# Changes to a minibinder against an HxlR-type protein

The target was an HTH hxlR-type domain-containing protein from Oscillospiraceae.

Target sequence: MKKEKSKEKEKKGKKRGRSLSVVGEEEQDALLSHALQLVGGKWKLRILLVLGSAESLRYGEIRSRVAGITDMMLSQSLKNLCASGLIQRQQFQQIPPRVEYRLTEQASGALEAAVKLCSWAKHL

Starting minibinder: NEEEILEALFKFMRNADKNPEKGYELLKEAVEELEEKGYSRETIIRLYAEISDIDEEEIEETLNQ

Backbone model:
């Protein structure tokens, strides 16, 4: 038991340089790949940041706050973010129907990651 | 072509968000303008439903106001 635990601990503890994670290289790649599939690309994190500044926003409000985004890219990004569970679409009865978007609780980690990316970029 | 329809519908959506009280009027103007160009109402409704995720039946009911 002591020999087995010592051997496994030594295998995991032999990372060179700064340790970024206690998970193995394959698991780290899978986690990052999954995260990038959900929030990767030019627009999704920027949309999440804009939605984080308000309780909910309409399509045109988001469109005006994400500089350089086209309507097609915004429409597709909103569908993808809804499908991934990071934002929620709500439709209200009126004529024509009003649609608003808001963050879900699942988005909080992505927002923290986006803020850390901004902090890192500040020193580039 | 469908790109022209989509461009007009996106413009309507942005304008309606700025002037919610004129939303119905703006939608009707956009649809009528596209119909005058020869596009079918069925195609316009389908494409609006695709970009907005509003049901086609709700859009049709709105336009029949």
């Amino acid at each position: 038991m002591k020999k087995e635990k010592s051997k496994e601990k030594e295998k995991k503890g032999k990372k060179r340089g700064r340790s970024l994670s206690v998970v193995g290289e394959e698991e780290q790649d899978a986690l990052l790949s999954h995260a990038l599939q959900l929030v990767g690309g030019k627009w999704k994190l920027r949309i999440l940041l804009v939605l984080g500044s308000a309780e909910s926003l309409r399509y045109g409000e988001i469109r005006s706050r994400v500089a350089g985004i086209t309507d097609m890219m915004l429409s597709q990004s909103l569908k993808n973010l809804c499908a991934s569970g990071l934002i929620q679409r709500q439709q209200f009865q009126q004529i024509p129907p009003r649609v608003e978007y808001r963050l879900t609780e699942q988005a909080s980690g992505a927002l923290e990651a986006a803020v850390k990316l901004c902090s890192w970029a500040k020193h580039l | 072509n469908e790109e022209e329809i989509l461009e007009a519908l996106f413009k309507f959506m942005r304008n309606a968000d700025k002037n919610p009280e004129k939303g119905y009027e703006l939608l009707k103007e956009a649809v009528e303008e596209l119909e005058e160009k020869g596009y079918s109402r069925e195609t316009i409704i389908r494409l609006y439903a695709e970009i907005s995720d509003i049901d086609e039946e709700e859009i049709e009911e709105t336009l029949n106001q």

All structures and binding outcomes described here were predicted by a computational model, and none was measured.

1. The first step was F10V, in the binder's first helix, where Phe10 rested against the target's Tyr59, Asp71, Met72 and Ser75. The variant ranked far worse than the starting design, which remained the current lead. With valine there, the binder could not be placed reliably on the target. A short, branched side chain probably cannot span the surface that the ring covered, and valine is also less at home in a helix.

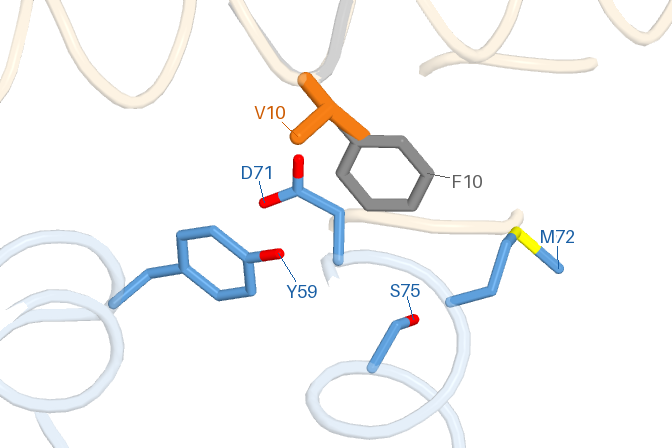
F10V laid onto the earlier design's pose, with the old side chain in gray, the new one in orange and target residues Tyr59, Asp71, Met72 and Ser75 in blue. Throughout, dashed lines are the polar contacts of just the one model drawn; some don't hold up in repeat predictions, and the text doesn't count them.

2. E58N changed a residue in the binder's fourth helix, Glu58, which was hydrogen-bonded to the target's Gln91. Predicted binding was weaker, and the glutamate stayed. Asn58 made no consistent contact with the target. An amide can form hydrogen bonds perfectly well, so the likely problem was reach, asparagine being a methylene shorter than glutamate.

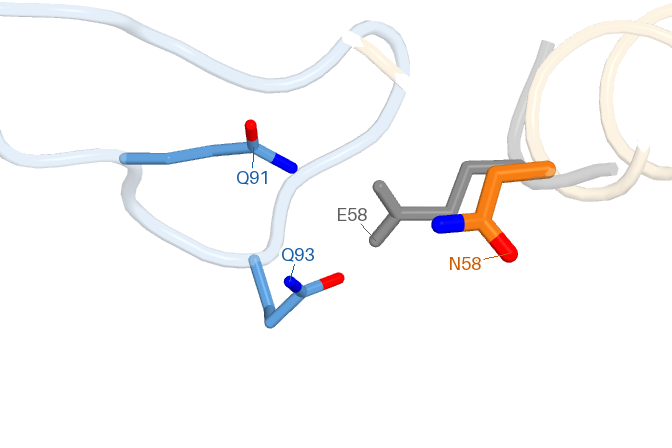
E58N, shown with target residues Gln91 and Gln93.

3. I54G removed the side chain of Ile54, which sat in the loop between the binder's third and fourth helices and touched the target's Pro97 and Val99. The calculation strongly disfavored the change, and it was dropped. No dependable bound structure emerged. Glycine presumably left that nonpolar patch uncovered, and it may have loosened the loop as well.

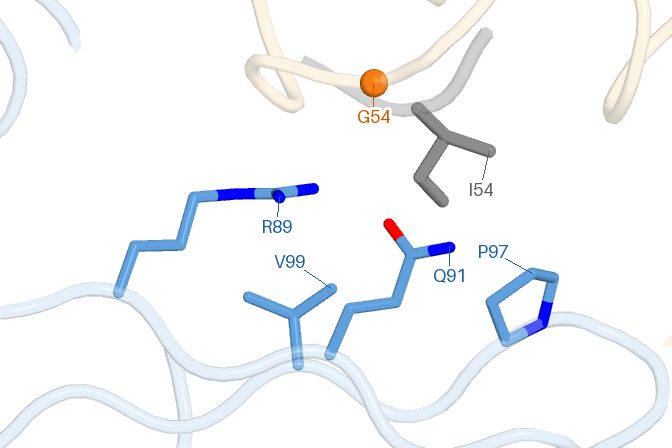
I54G, with Arg89, Gln91, Pro97 and Val99 of the target.

4. Back in the first helix, R14N replaced an arginine that formed a salt bridge with the target's Asp71 while lying close to another positive charge, the target's Arg63. This design ranked far below the current lead, so Arg14 was retained. The model could not settle on how the variant bound. The bridge to Asp71, or the long side chain that made it, was apparently worth more than any relief from repulsion.

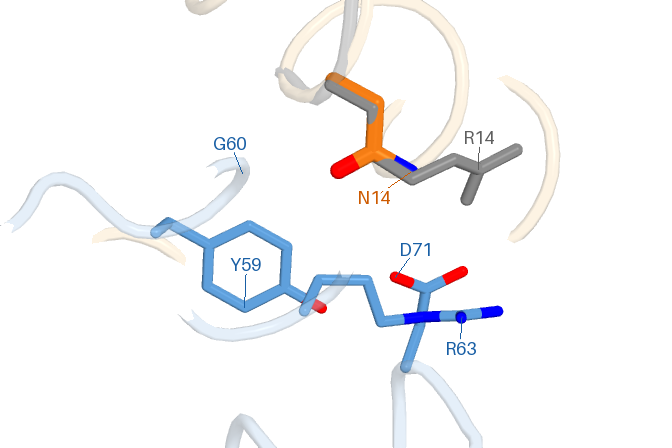
R14N superimposed on the earlier design's pose, with target residues Tyr59, Gly60, Arg63 and Asp71.

5. D53Y put an aromatic ring in the binder's loop, where Asp53 lay against the target's Arg89 and made a backbone hydrogen bond to it. The variant ranked worse and was set aside. Tyr53 touched the target's Lys79 and Arg89, but the backbone bond was gone, as was the one from the binder's Glu50 to Lys79. Making room for the rigid ring may have pulled the neighboring main chain away from its partners.

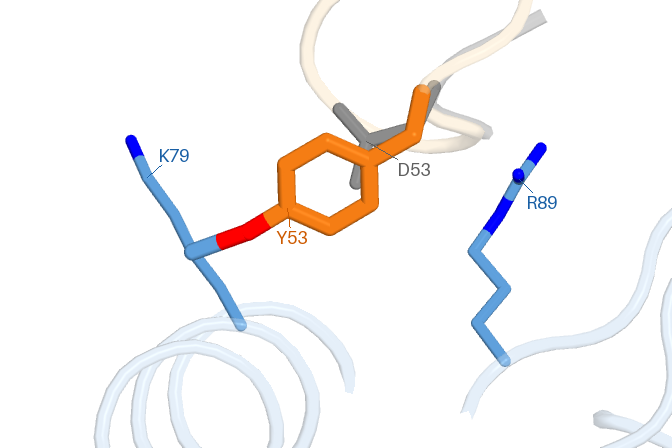
D53Y beside the target's Lys79 and Arg89.

6. D53M exchanged the same aspartate, with its packing and backbone bond to the target's Arg89, for methionine. Predicted binding was stronger, and this design became the current lead. Met53 preserved the backbone bond and lay against the target's Lys79, Arg89 and Tyr101. Lysine and arginine have long hydrocarbon stems, which together with a tyrosine ring can offer a fairly nonpolar surface. Flexible methionine probably fitted that surface without disturbing the main chain.

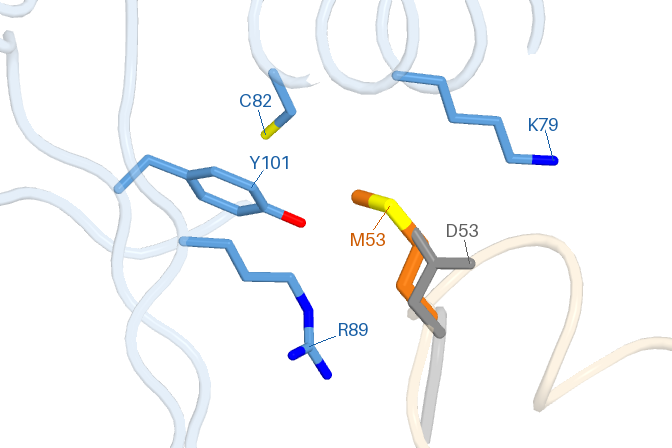
D53M among target residues Lys79, Cys82, Arg89 and Tyr101.

7. With Met53 in place, E58L substituted a nonpolar side chain for the binder glutamate that bonded to the target's Gln91. The change was disfavored by the calculation and was not kept. Leu58 touched the target's Pro97 instead. Its side chain cannot form a hydrogen bond, and the new packing seems to have been too little compensation.

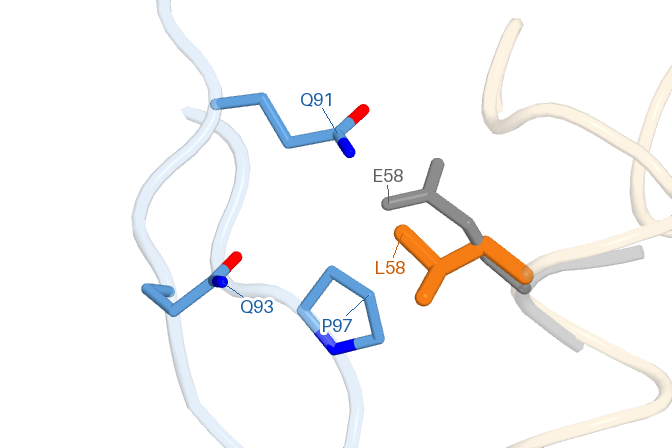
E58L, with the target's Gln91, Gln93 and Pro97.

8. D17K reversed a charge in the binder's first helix. Asp17 sat against the target's Arg58 and Gly60 and accepted a hydrogen bond from the Gly60 backbone. Predicted binding was far weaker, leaving the current lead unchanged. The variant had no trustworthy placement on the target. Lysine cannot accept that hydrogen bond, and its positive charge was probably unwelcome near the target's Arg58 and Arg63.

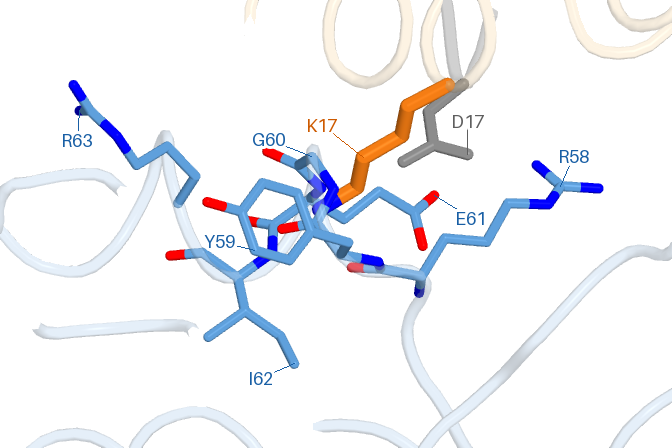
D17K laid onto the earlier design's pose, with the target stretch from Arg58 to Arg63.

9. D17L swapped the same aspartate, still against the target's Arg58 and Gly60, for an uncharged residue of similar shape. It ranked far worse and was discarded. Again the bound arrangement was uncertain. Since leucine brings no positive charge, repulsion alone could not account for both results, and the site appeared to need a suitable polar group next to the exposed target backbone.

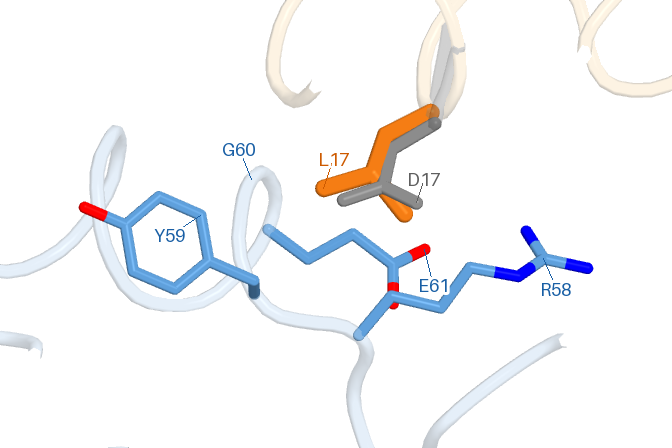
D17L overlaid on the earlier design's pose, with target residues Arg58, Tyr59, Gly60 and Glu61.

10. S52Q lengthened the side chain at the end of the binder's third helix, where Ser52 made a backbone hydrogen bond to the target's Arg89. The calculation disfavored it, and serine stayed. Gln52 made the same backbone bond, so the contacts did not explain the loss.

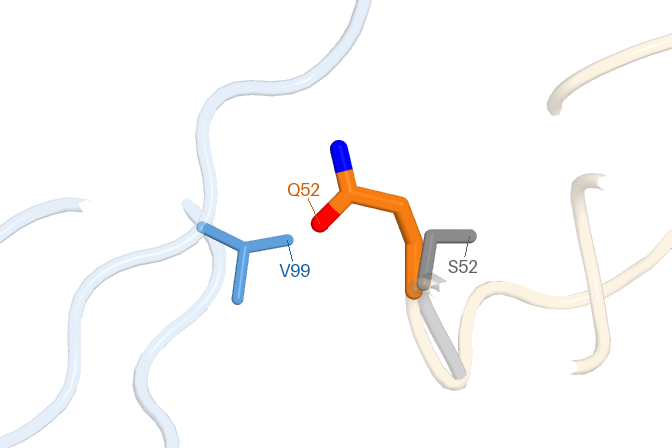
S52Q, shown with the target's Val99.

11. Q65I altered the binder's last residue, a glutamine that leaned on the target's Ile95. The ranking was essentially unchanged, and the current lead kept Gln65. Ile65 touched the same target residue. A chain end is often mobile and exposed, which may be why a more hydrophobic partner for Ile95 brought no clear benefit.

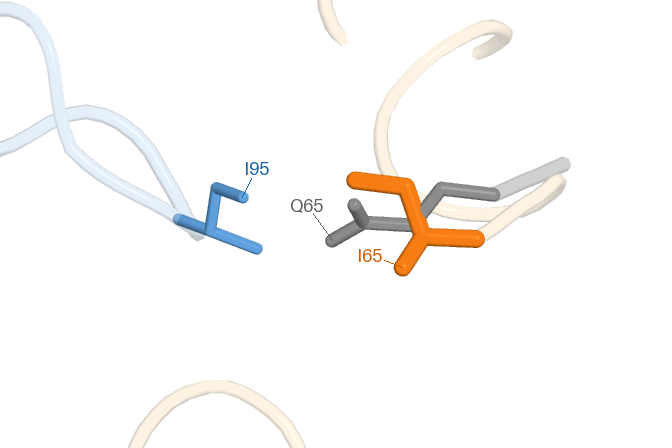
Q65I next to Ile95 of the target.

12. S52M placed methionine at the binder serine whose backbone bonded to the target's Arg89. Predicted binding weakened, and the change was not carried forward. Met52 reached the target's Val99, but the backbone bond disappeared. Glutamine had also ranked worse while keeping that bond, so the common difficulty may have been the larger side chain at the turn out of the helix.

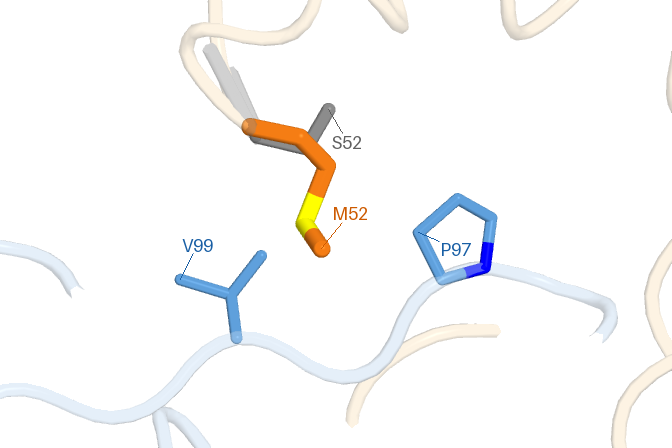
S52M, with target residues Pro97 and Val99.

13. I54E introduced a carboxylate at the binder's Ile54, which in the current lead contacted the target's Gln91, Pro97 and Val99. The variant ranked far worse and was rejected. Glu54 formed a salt bridge with the target's Arg89, and the interface shifted. The binder's Ile51 gained a backbone bond to the target's Ser75, and Met53 picked up the target's Leu78 and Cys82 but lost its backbone bond to Arg89. The binder's Tyr24 and Thr62 also came away from the target's Ile95 and Pro96, respectively. Taken with the glycine result, this suggested that nonpolar packing at position 54 helped seat the binder against the target's proline-rich loop, a job the salt bridge could not do.

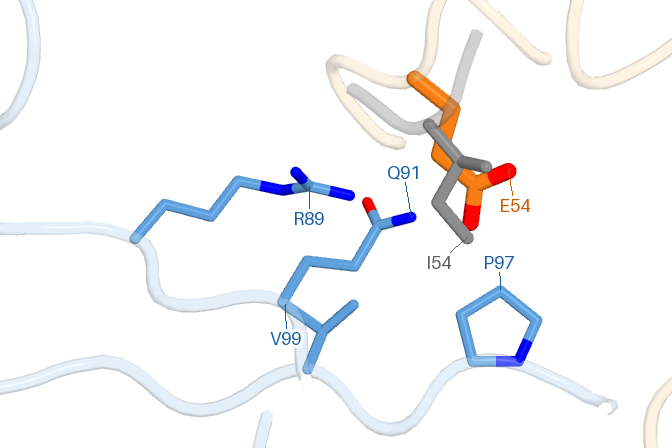
I54E, with the target's Arg89, Gln91, Pro97 and Val99.

14. E58R reversed the charge of the binder's Glu58, the hydrogen-bond partner of the target's Gln91. Predicted binding was much weaker, and the current lead stood. The new arginine lay against the target's Pro97 with no bond to Gln91. Asparagine and leucine had lost that bond at a smaller cost, so arginine's bulk or positive charge, facing an already basic target surface, probably added a penalty.

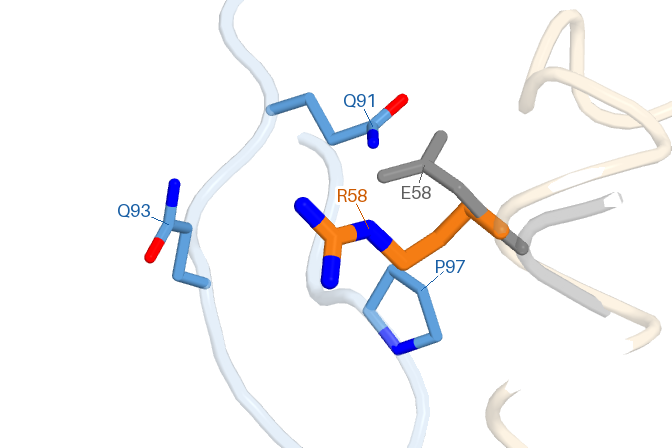
E58R, shown with target residues Gln91, Gln93 and Pro97.

15. D17H brought an imidazole ring to the place where the binder's Asp17 touched the target's Arg58 and bonded to the Gly60 backbone. The calculation favored it, and the design carrying both His17 and Met53 became the current lead. His17 lay across the target's Arg58, Gly60 and Glu61, while the binder's Arg14 gained packing against the target's Arg63 and Asp71. The hydrogen bond to Gly60 was no longer present, so it had not been indispensable. A flat, polar, mostly neutral ring may have covered this surface in a way that neither charged lysine nor nonpolar leucine could.

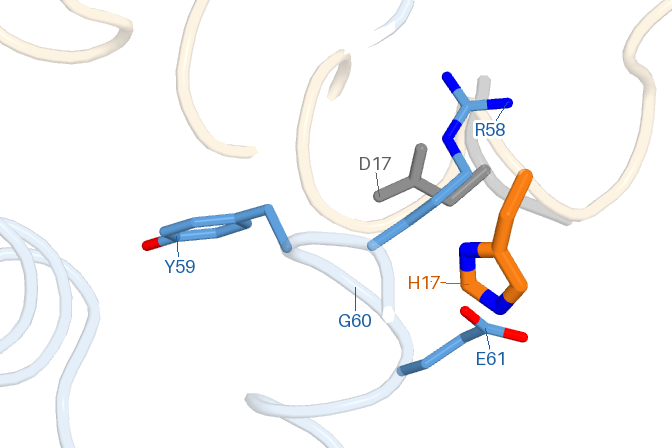
D17H, with Arg58, Tyr59, Gly60 and Glu61 of the target.

16. M53D restored the original aspartate in place of the binder's Met53, which contacted the target's Lys79, Arg89 and Tyr101 and held a backbone bond to Arg89. This ranked far worse than the current lead, and methionine was retained. No reliable complex was predicted. The result supported the idea that methionine's packing mattered more here than a complementary charge. The contacts did not show why the placement became uncertain, given that the starting design had docked with Asp53.

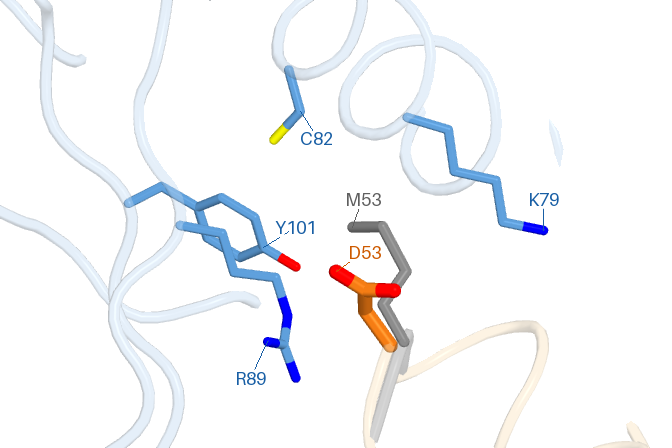
M53D laid onto the earlier design's pose, with target residues Lys79, Cys82, Arg89 and Tyr101.

17. E58Q replaced the binder's Glu58, by now hydrogen-bonded to the target's Gln91 and Gln93, with its amide counterpart. Predicted binding stayed about the same, and the current lead kept glutamate. Gln58 held the bond to Gln91, though not the one to Gln93. Set beside asparagine, leucine and arginine, this implied that a polar group at the length needed to meet Gln91 mattered more than a negative charge.

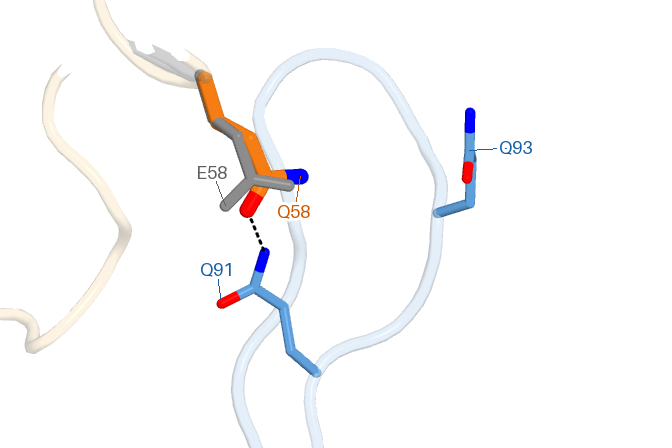
E58Q beside the target's Gln91 and Gln93.

The best design overall was the one from step 15, carrying D53M and D17H. It ranked far better than the starting design, and its interface was predicted with confidence.

Final sequence: NEEEILEALFKFMRNAHKNPEKGYELLKEAVEELEEKGYSRETIIRLYAEISMIDEEEIEETLNQ

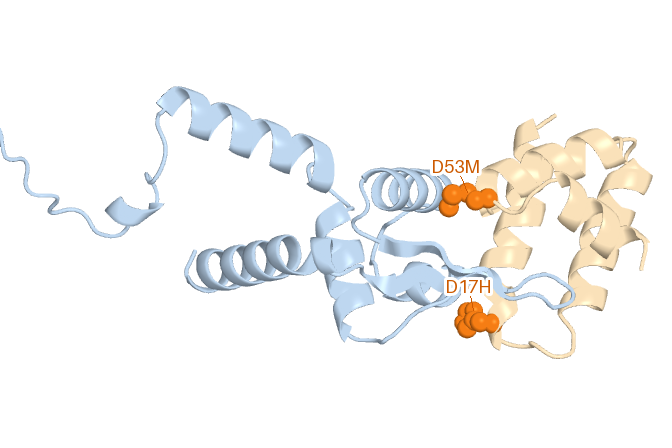
The whole final complex, with the target in pale blue, the binder in pale orange and the side chains changed by D17H and D53M as orange spheres.

The predictions favored a binder that engaged the target through both its first helix and the region around its last loop. On the helix, they favored a large aromatic residue at position 10 against the target's Tyr59 and Met72, and arginine at 14 to reach the target's Asp71. At 17, over the target's Gly60, histidine was preferred and aspartate was workable, whereas lysine and leucine were strongly disfavored.

In the loop, the calculation preferred flexible, nonpolar methionine at 53 against the target's Lys79, Arg89 and Tyr101, and hydrophobic isoleucine at 54 on the target's Pro97 and Val99. Nearby, it favored a small serine at binder position 52, and glutamate or glutamine at 58 to bond with the target's Gln91, while position 65 accepted glutamine and isoleucine about equally. By these predictions, the things to avoid were shortening the side chains at 10, 14 or 54, adding bulk at 52, placing tyrosine at 53 or arginine at 58, and trading nonpolar packing at 53 or 54 for an acid simply because the target's Arg89 lay close by.